# Antibody variants against the pathogenicity locus protein

The target is a protein annotated as "pathogenicity locus", and the sequence used may represent one domain of it. Its binding site combines helical surfaces bearing methionine, leucine and charged residues with an adjoining glycine-glutamine-histidine loop.

Target sequence: MGELQKIPGVGKATEKSLIMLGYTTIKSLKDANPAQMYEKECLMRGQHIDRCQLYVYRCAVYFASTENPEPEKLKWWYWKD

Starting antibody Fv: VH: EVQLVQSGAEVKKPGSSVKVSCKASGGSFRNFIISWVRQAPGQGLEWMGAIRPIRGTTNYAQKFQGRVTITADESTSTAYMELSSLRSEDTAVYYCARPADGKEYFAYWGQGTLVTVSS VL: NFMLTQPHSVSESPGKTVTISCTRSSGNIGSGLVQWYQQRPGSAPTTVIYEGSKRPSGVPDRFSGSIDSSSNSASLTISGLKTEDEADYYCQSFDVIAVANVFGGGTKLTVL

A model of the two together, with the target as the first chain:
């Protein structure tokens, strides 16, 4: 299991997406823009991706950017619109 | 079966604009990005830009920024590419293309639209 | 922003093997997925390889693709060349920084 899969809500498929977007480590997600990540992935894959992927990216960036993360904010559904 | 059918050939004068249509059938329209790719005579393929119909979000190649406008009409399952301030070097076959479901390659291509720009 | 560079032309005899290269100018070839398209005169392109090495259904297994990280390139290999393989071939990848699709300049394959 790779380093990125240690992020809550990030499985094997999302790990591949993050690597393709240029994020290979948890540290590399610090200060990343989840909305831009999501839009780039939609264009790269040529199709609409379920908005849950955006919520996972919001959670991932929070996780990477927060020293003592709040447990409730580690649930990707916390980041729903 | 997914099909992309484009509007017919056009002859244009320099300085004018052209709008090419691409009607999609045989699948979901709103979920797939439609790309526009052109090919000048004897030259290679050149990506111009794309639209995500579900939100109307566009991305344009830097070369065409400011001259190209890509739109989509979900009610008719049709994408449009408009290129303004035409020059003779804009003479090309213009293609629309979209991916296969779950794949990242351009699986479906329109038949191409020849746009000729001459004075 | 990166470019994909292909040889302008290659030629080979029927039954032989040809390899067409696609070199990425900056960044890693492996960080983007590489597609290969075949285009016959007067026709729209069709896909022969996607994701570096996968074949769409209906593409003969004599078409293969590979990635070479050391030369920062992708390759399309066509074995058992047939006259119907005579076409233009384009590589393509996605530029995550420019947020754009990039095509190589194209390679004309002649089967003599």
């Amino acid at each position: 299991m790779g380093e990125l899969q240690k992020i809550p809500g990030v499985g094997k498929a999302t790990e591949k997406s993050l690597i393709m977007l240029g994020y290979t480590t948890i540290k590399s997600l610090k200060d990343a823009n989840p909305a831009q990540m999501y839009e780039k992935e939609c264009l790269m894959r040529g199709q609409h991706i379920d908005r849950c992927q955006l919520y996972v990216y919001r959670c991932a960036v929070y996780f990477a950017s927060t020293e003592n993360p709040e447990p409730e904010k580690l649930k990707w559904w916390y980041w729903k619109d | 079966e997914v099909q992309l059918v484009q509007s017919g050939a056009e002859v244009k004068k320099p300085g004018s604009s052209v709008k090419v249509s691409c009607k999609a059938s045989g699948g979901s329209f709103r979920n797939f990005i439609i790309s526009w790719v052109r090919q000048a005579p004897g030259q290679g393929l050149e990506w111009m830009g794309a639209i995500r119909p579900i939100r109307g979000t566009t991305n344009y190649a830097q070369k065409f920024q400011g001259r190209v406008t890509i739109t989509a009409d979900e009610s008719t399952s049709t994408a449009y590419m408009e290129l303004s301030s035409l020059r003779s070097e804009d003479t090309a076959v213009y293609y629309c293309a979209r991916p296969a479901d779950g794949k990242e390659y351009f699986a479906y291509w329109g038949q191409g639209t020849l746009v000729t720009v001459s004075s | 922003n990166f470019m994909l560079t292909q040889p302008h032309s290659v030629s080979e005899s029927p039954g032989k093997t040809v390899t067409i290269s696609c070199t990425r100018s900056s960044g890693n070839i492996g960080s983007g997925l590489v597609q290969w398209y075949q285009q016959r005169p007067g026709s729209a392109p069709t896909t022969v390889i996607y994701e570096g090495s996968k074949r769409p259904s209906g593409v003969p297994d004599r078409f293969s693709g590979s990635i070479d990280s050391s030369s920062n390139s992708a390759s399309l290999t066509i074995s058992g060349l047939k006259t119907e393989d005579e076409a233009d071939y384009y590589c393509q990848s996605f530029d995550v920084i420019a947020v754009a699709n990039v095509f190589g300049g194209g390679t004309k394959l002649t089967v003599l």

Residues are numbered sequentially along each chain. All structures and binding outcomes described here are computed rather than measured. Each round mutates the parent sequence, meaning the best design so far, and is judged against it.

## The CDR-H2 and CDR-L3 contacts

Round 1 combines heavy Phe32→Pro, heavy Arg52→Gln and light Phe94→Tyr. The variant is predicted to be a worse binder than the parent sequence. In the parent, heavy Phe32 lies against target Gln47, heavy Arg52 forms a salt bridge with target Glu39, and light Phe94 covers target Leu43 and Met44. The variant cannot be placed reliably on the target, and no single mutation can be blamed.

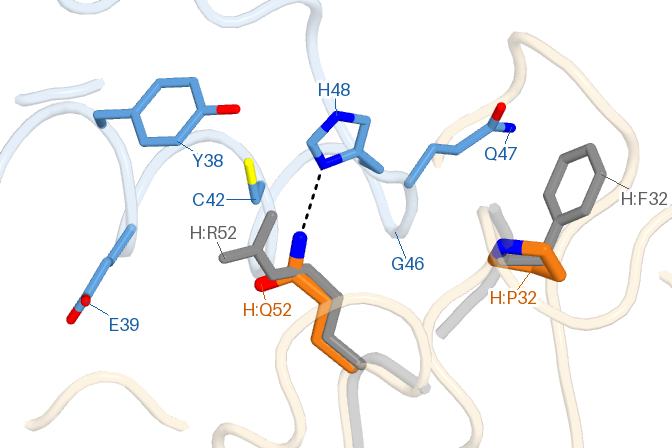
Heavy Arg52→Gln and Phe32→Pro near target Glu39, Gln47 and His48, with old side chains gray, new ones orange and target residues blue. Here and below, any dashes link polar atoms that lie close in one sampled model; the text follows the consensus of the predictions, so the two can differ.

Round 2 introduces light Phe94→Leu alone. Following this mutation, the antibody is predicted to bind far more weakly. No dependable bound structure emerges. Leucine is still hydrophobic, which suggests that target Leu43 and Met44 call for the size or flat shape of the phenyl ring.

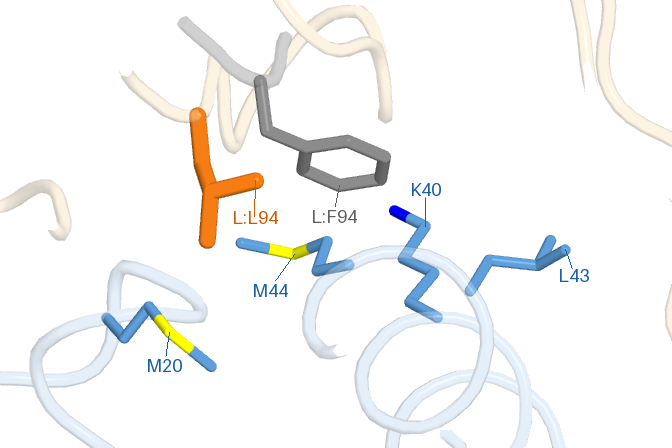
Light Phe94→Leu beside target Leu43 and Met44.

Round 3 makes light Ser31→Leu, Phe94→Met and Val96→Ile. According to the structural model, the set decreases binding. In the parent, light Ser31 only grazes target Met20, while light Val96 rests on target Leu21. The new contacts are uncertain. Loss of the light Phe94 ring is a plausible cause, given round 2, but is not isolated here.

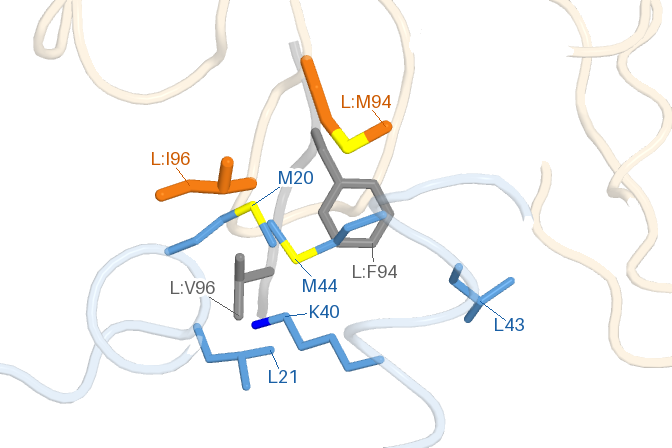
Light Val96→Ile and Phe94→Met with target Leu21, Lys40, Leu43 and Met44.

Round 4 tests heavy Arg52→Leu. With it in place, the modelled antibody appears to outbind the parent by a wide margin, and it becomes the parent sequence. The arginine pairs with target Glu39, touches target Cys42 and hydrogen-bonds to target His48. Leucine gives these up and lies against target Gln47, while heavy Asn31 gains packing on target His48. A long, charged side chain may cost more to accommodate here than its polar bonds repay.

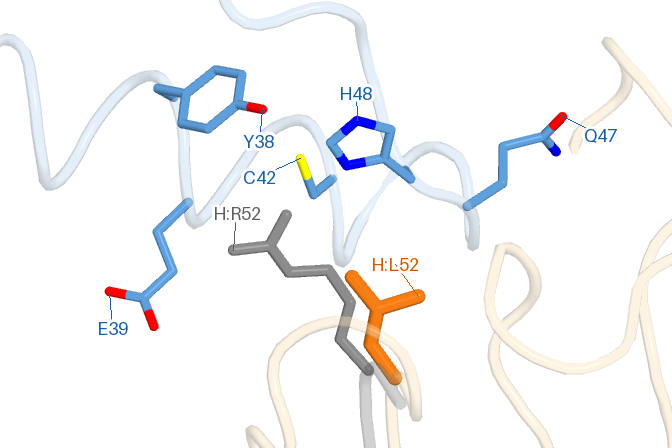
Heavy Arg52→Leu among target Glu39, Cys42, Gln47 and His48.

## The target loop and the Leu21 and Leu43 surfaces

Round 5 brings together heavy Asn31→Leu, heavy Lys103→Ser and light Val96→Gln. This variant is computed to be a far worse binder than the parent sequence. Both heavy positions retain their contacts, including backbone hydrogen bonds to target His48 and Gln47, respectively. Light Gln96 keeps the backbone bond to target Lys40 but loses the packing on target Leu21. That nonpolar contact may matter, although the mutations are not separated.

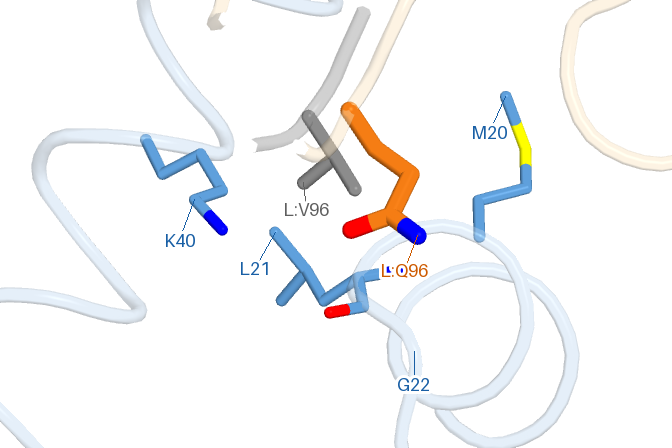
Light Val96→Gln near target Leu21 and Lys40.

Round 6 applies heavy Phe32→Ser, heavy Leu52→Phe and light Val96→Ala. After these changes, predicted binding is much weaker. The bound arrangement is unresolved, so any explanation is tentative. Serine and alanine offer less surface to target Gln47 and Leu21, respectively, and phenylalanine could crowd the target loop.

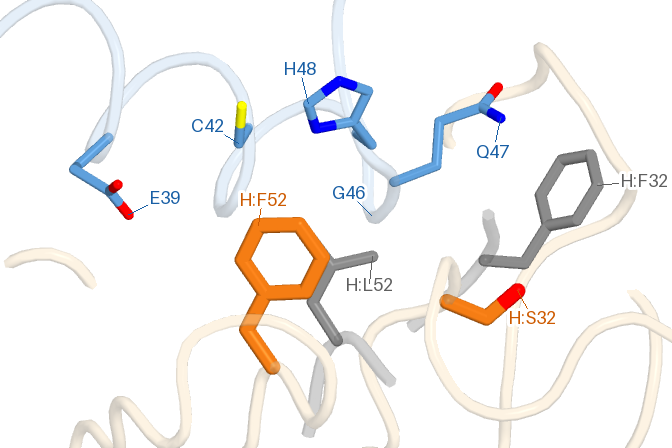
Heavy Leu52→Phe and Phe32→Ser around target Gly46, Gln47 and His48.

Round 7 examines light Phe94→His. In the structural model, this greatly decreases binding, and no trustworthy complex is obtained. Histidine preserves an aromatic ring but is smaller and more polar, probably a poor match for target Leu43 and Met44.

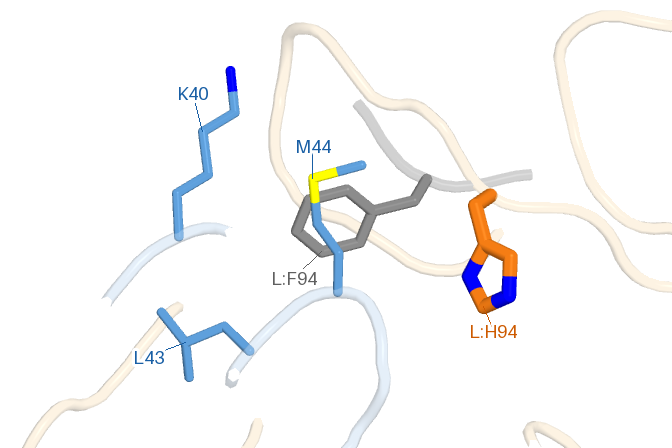
Light Phe94→His with target Lys40, Leu43 and Met44.

Round 8 makes light Val96→Ser. With serine in place, the antibody is expected to underperform the parent sequence. The backbone bond to target Lys40 persists, and a hydrogen bond to the backbone of target Met20 replaces the packing on target Leu21. The polar bond apparently does not make up for the hydrophobic contact.

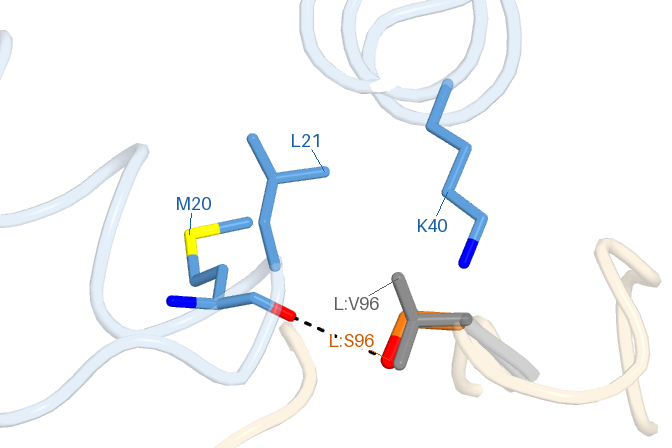
Light Val96→Ser next to target Met20, Leu21 and Lys40.

## Target Gly46 and the surrounding surface

Round 9 introduces heavy Pro99→Val in CDR-H3. The variant is predicted to be a better binder than the parent sequence and is carried forward. Both residues sit against target Gly46, and the differences arise elsewhere. Heavy Leu52 shifts from target Gln47 to His48, and heavy Ala100 loses its backbone bond to target Gln47. Heavy Arg55 gains a hydrogen bond to target His48 and escapes the like charge of target Arg51. Removing proline's backbone constraint may let the heavy loops settle more favorably.

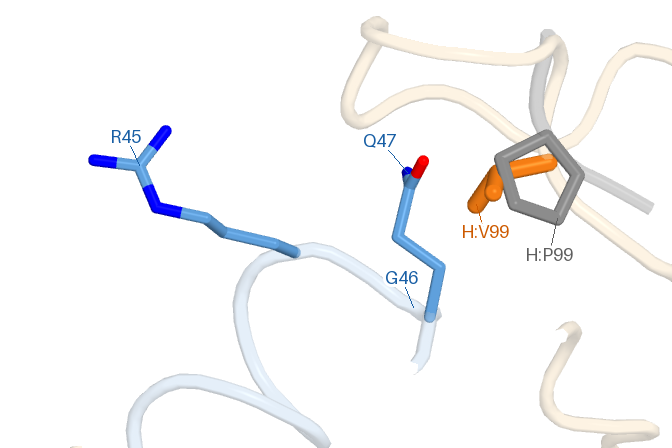
Heavy Pro99→Val beside target Arg45, Gly46 and Gln47.

Round 10 tests light Leu33→Pro in CDR-L1. Following this mutation, the antibody is modelled to bind about as strongly as before, and the parent sequence is retained. Either residue contacts target Met20, suggesting some tolerance for the shape of a nonpolar side chain here.

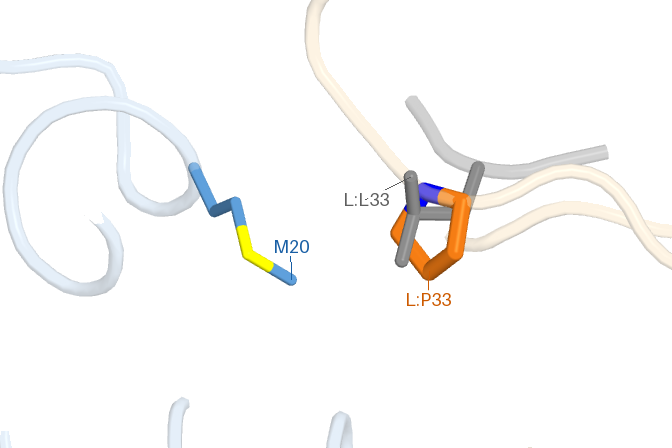
Light Leu33→Pro with target Met20.

Round 11 makes heavy Leu52→Asn. According to the model, binding is essentially unaffected, and leucine stays. Asparagine gives up the packing on target His48 and only brushes target Glu39 and Cys42. Heavy Ile33 gains contact with target Cys42 and heavy Thr57 bonds to target Glu39, but heavy Arg55 loses its bond to target His48 and again approaches target Arg51. These changes may cancel, and they suggest that round 4 owes more to removing arginine than to adding hydrophobicity.

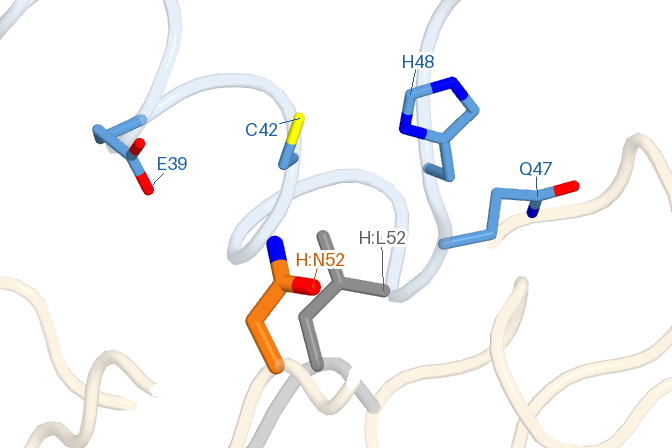
Heavy Leu52→Asn near target Glu39, Cys42 and His48.

Round 12 alters CDR-L3 with light Phe94→Trp, Val96→Ala and Val99→Thr. With these in place, the antibody is predicted to fall far short of the parent sequence. Tryptophan still covers target Leu43 and Met44. Alanine touches target Leu21 but lacks the backbone bond to target Lys40, and light residue 99 moves from target Lys40 to Leu43. Heavy Arg55 also loses its bond to target His48 and nears target Arg51. The penalty may therefore be spread over both chains.

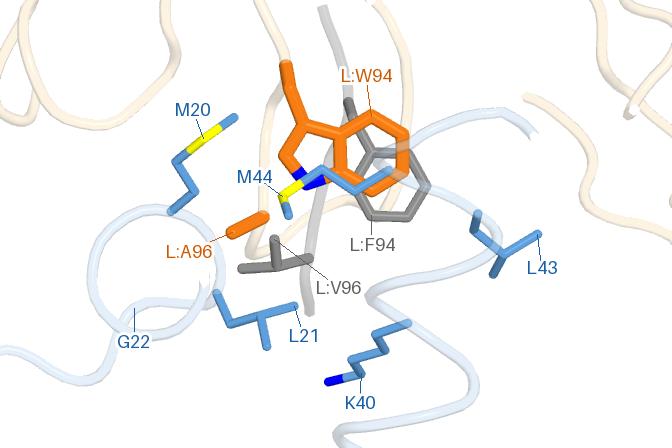
Light Phe94→Trp and Val96→Ala with target Leu21, Lys40, Leu43 and Met44.

Round 13 combines heavy Arg55→Asn, heavy Gly102→Asn and light Ser31→Ala. The computed result is a worse binder than the parent sequence. In the parent, heavy Arg55 lies on target Tyr38, forms a salt bridge with target Glu39 and bonds to target His48, whereas the shorter asparagine makes no lasting contact. The other mutated positions keep their interactions, so losing the arginine is the likeliest cause, though unproven.

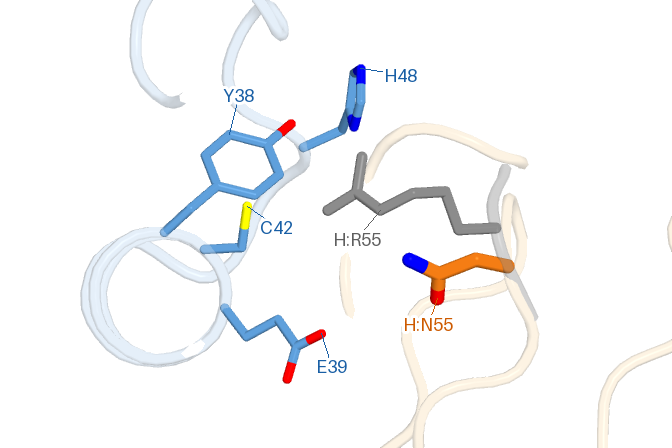
Heavy Arg55→Asn near target Tyr38, Glu39 and His48.

## CDR-H3 and the target methionines

Round 14 applies heavy Phe32→Tyr, heavy Glu104→Met and light Val99→Thr. Following these mutations, the antibody is predicted to bind more strongly, and all three enter the parent sequence. Methionine sacrifices the glutamate's salt bridge to target Arg45 but still lies against that residue and also reaches target Met20 and Met44. Heavy Tyr32 stays on target Gln47, which gains a hydrogen bond from heavy Asp101 and loses that from heavy Lys103. Light Thr99 only skims target Lys40 and Leu43. Broader nonpolar packing may explain the gain, but no mutation is tested alone.

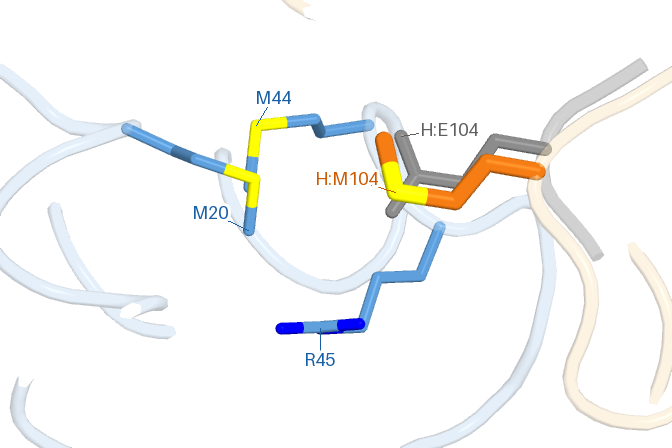
Heavy Glu104→Met with target Met20, Met44 and Arg45.

Round 15 makes heavy Asn31→Tyr, heavy Met104→Ile and light Phe94→Trp. The structural model indicates decreased binding. Tyrosine and tryptophan preserve the contacts of the residues they replace, but the shorter, branched isoleucine reaches only target Arg45. Heavy Trp47 and Ile54 also lose contact with target Leu43 and His48, respectively. Withdrawal from the target methionines and the added bulk of tryptophan could both contribute.

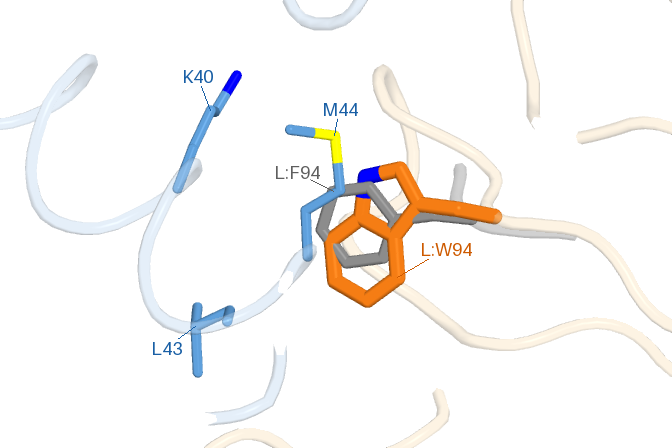
Light Phe94→Trp beside target Lys40, Leu43 and Met44.

Round 16 tests heavy Met104→Phe. With phenylalanine in place, the modelled antibody appears to roughly match the parent sequence, which is kept. The ring contacts target Met20, Met44 and Arg45 as methionine does, suggesting that nonpolar reach matters more here than exact shape.

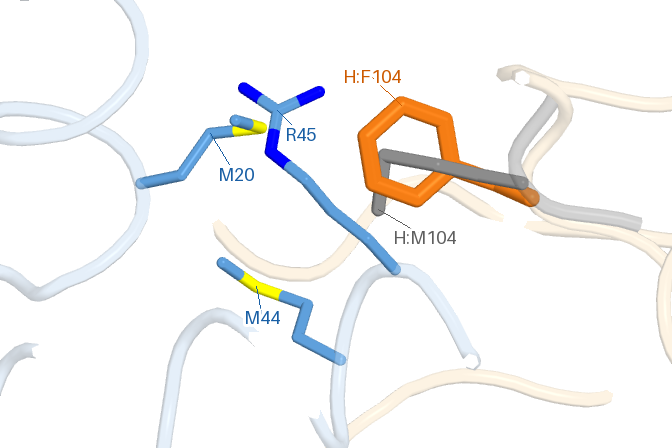
Heavy Met104→Phe among target Met20, Met44 and Arg45.

## The interface as a whole

The best design overall comes from round 14. It carries heavy Phe32→Tyr, Arg52→Leu, Pro99→Val and Glu104→Met, together with light Val99→Thr. Its interface is modelled with confidence, and it is predicted to bind far better than the starting antibody.

Final sequence: VH: EVQLVQSGAEVKKPGSSVKVSCKASGGSFRNYIISWVRQAPGQGLEWMGAILPIRGTTNYAQKFQGRVTITADESTSTAYMELSSLRSEDTAVYYCARVADGKMYFAYWGQGTLVTVSS VL: NFMLTQPHSVSESPGKTVTISCTRSSGNIGSGLVQWYQQRPGSAPTTVIYEGSKRPSGVPDRFSGSIDSSSNSASLTISGLKTEDEADYYCQSFDVIATANVFGGGTKLTVL

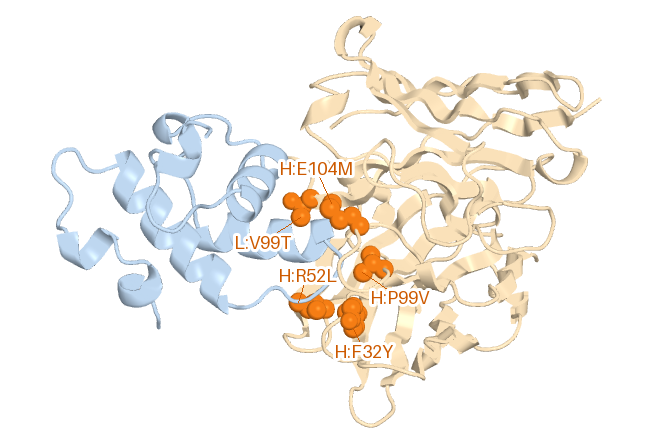
The final complex, with the target pale blue, the antibody pale orange and side chains that differ from the start as orange spheres.

On the target helices, the predictions favor well-fitted nonpolar side chains. These are phenylalanine at light 94 over target Leu43 and Met44, valine at light 96 by target Leu21, and methionine or phenylalanine at heavy 104 across target Met20, Met44 and Arg45.

Along the target loop from Gly46 to His48, the favored design makes backbone hydrogen bonds through heavy Asn31, Ile33 and Gly102. The predictions prefer valine to proline at heavy 99 and a medium-sized, uncharged residue, leucine or asparagine, at heavy 52. Less directly, they support keeping heavy Arg55 to reach target Glu39 and His48.

They argue against arginine at heavy 52, leucine or histidine at light 94, and serine at light 96. Every other replacement tried at these two light positions also accompanies weaker predicted binding, although only in combination with further mutations.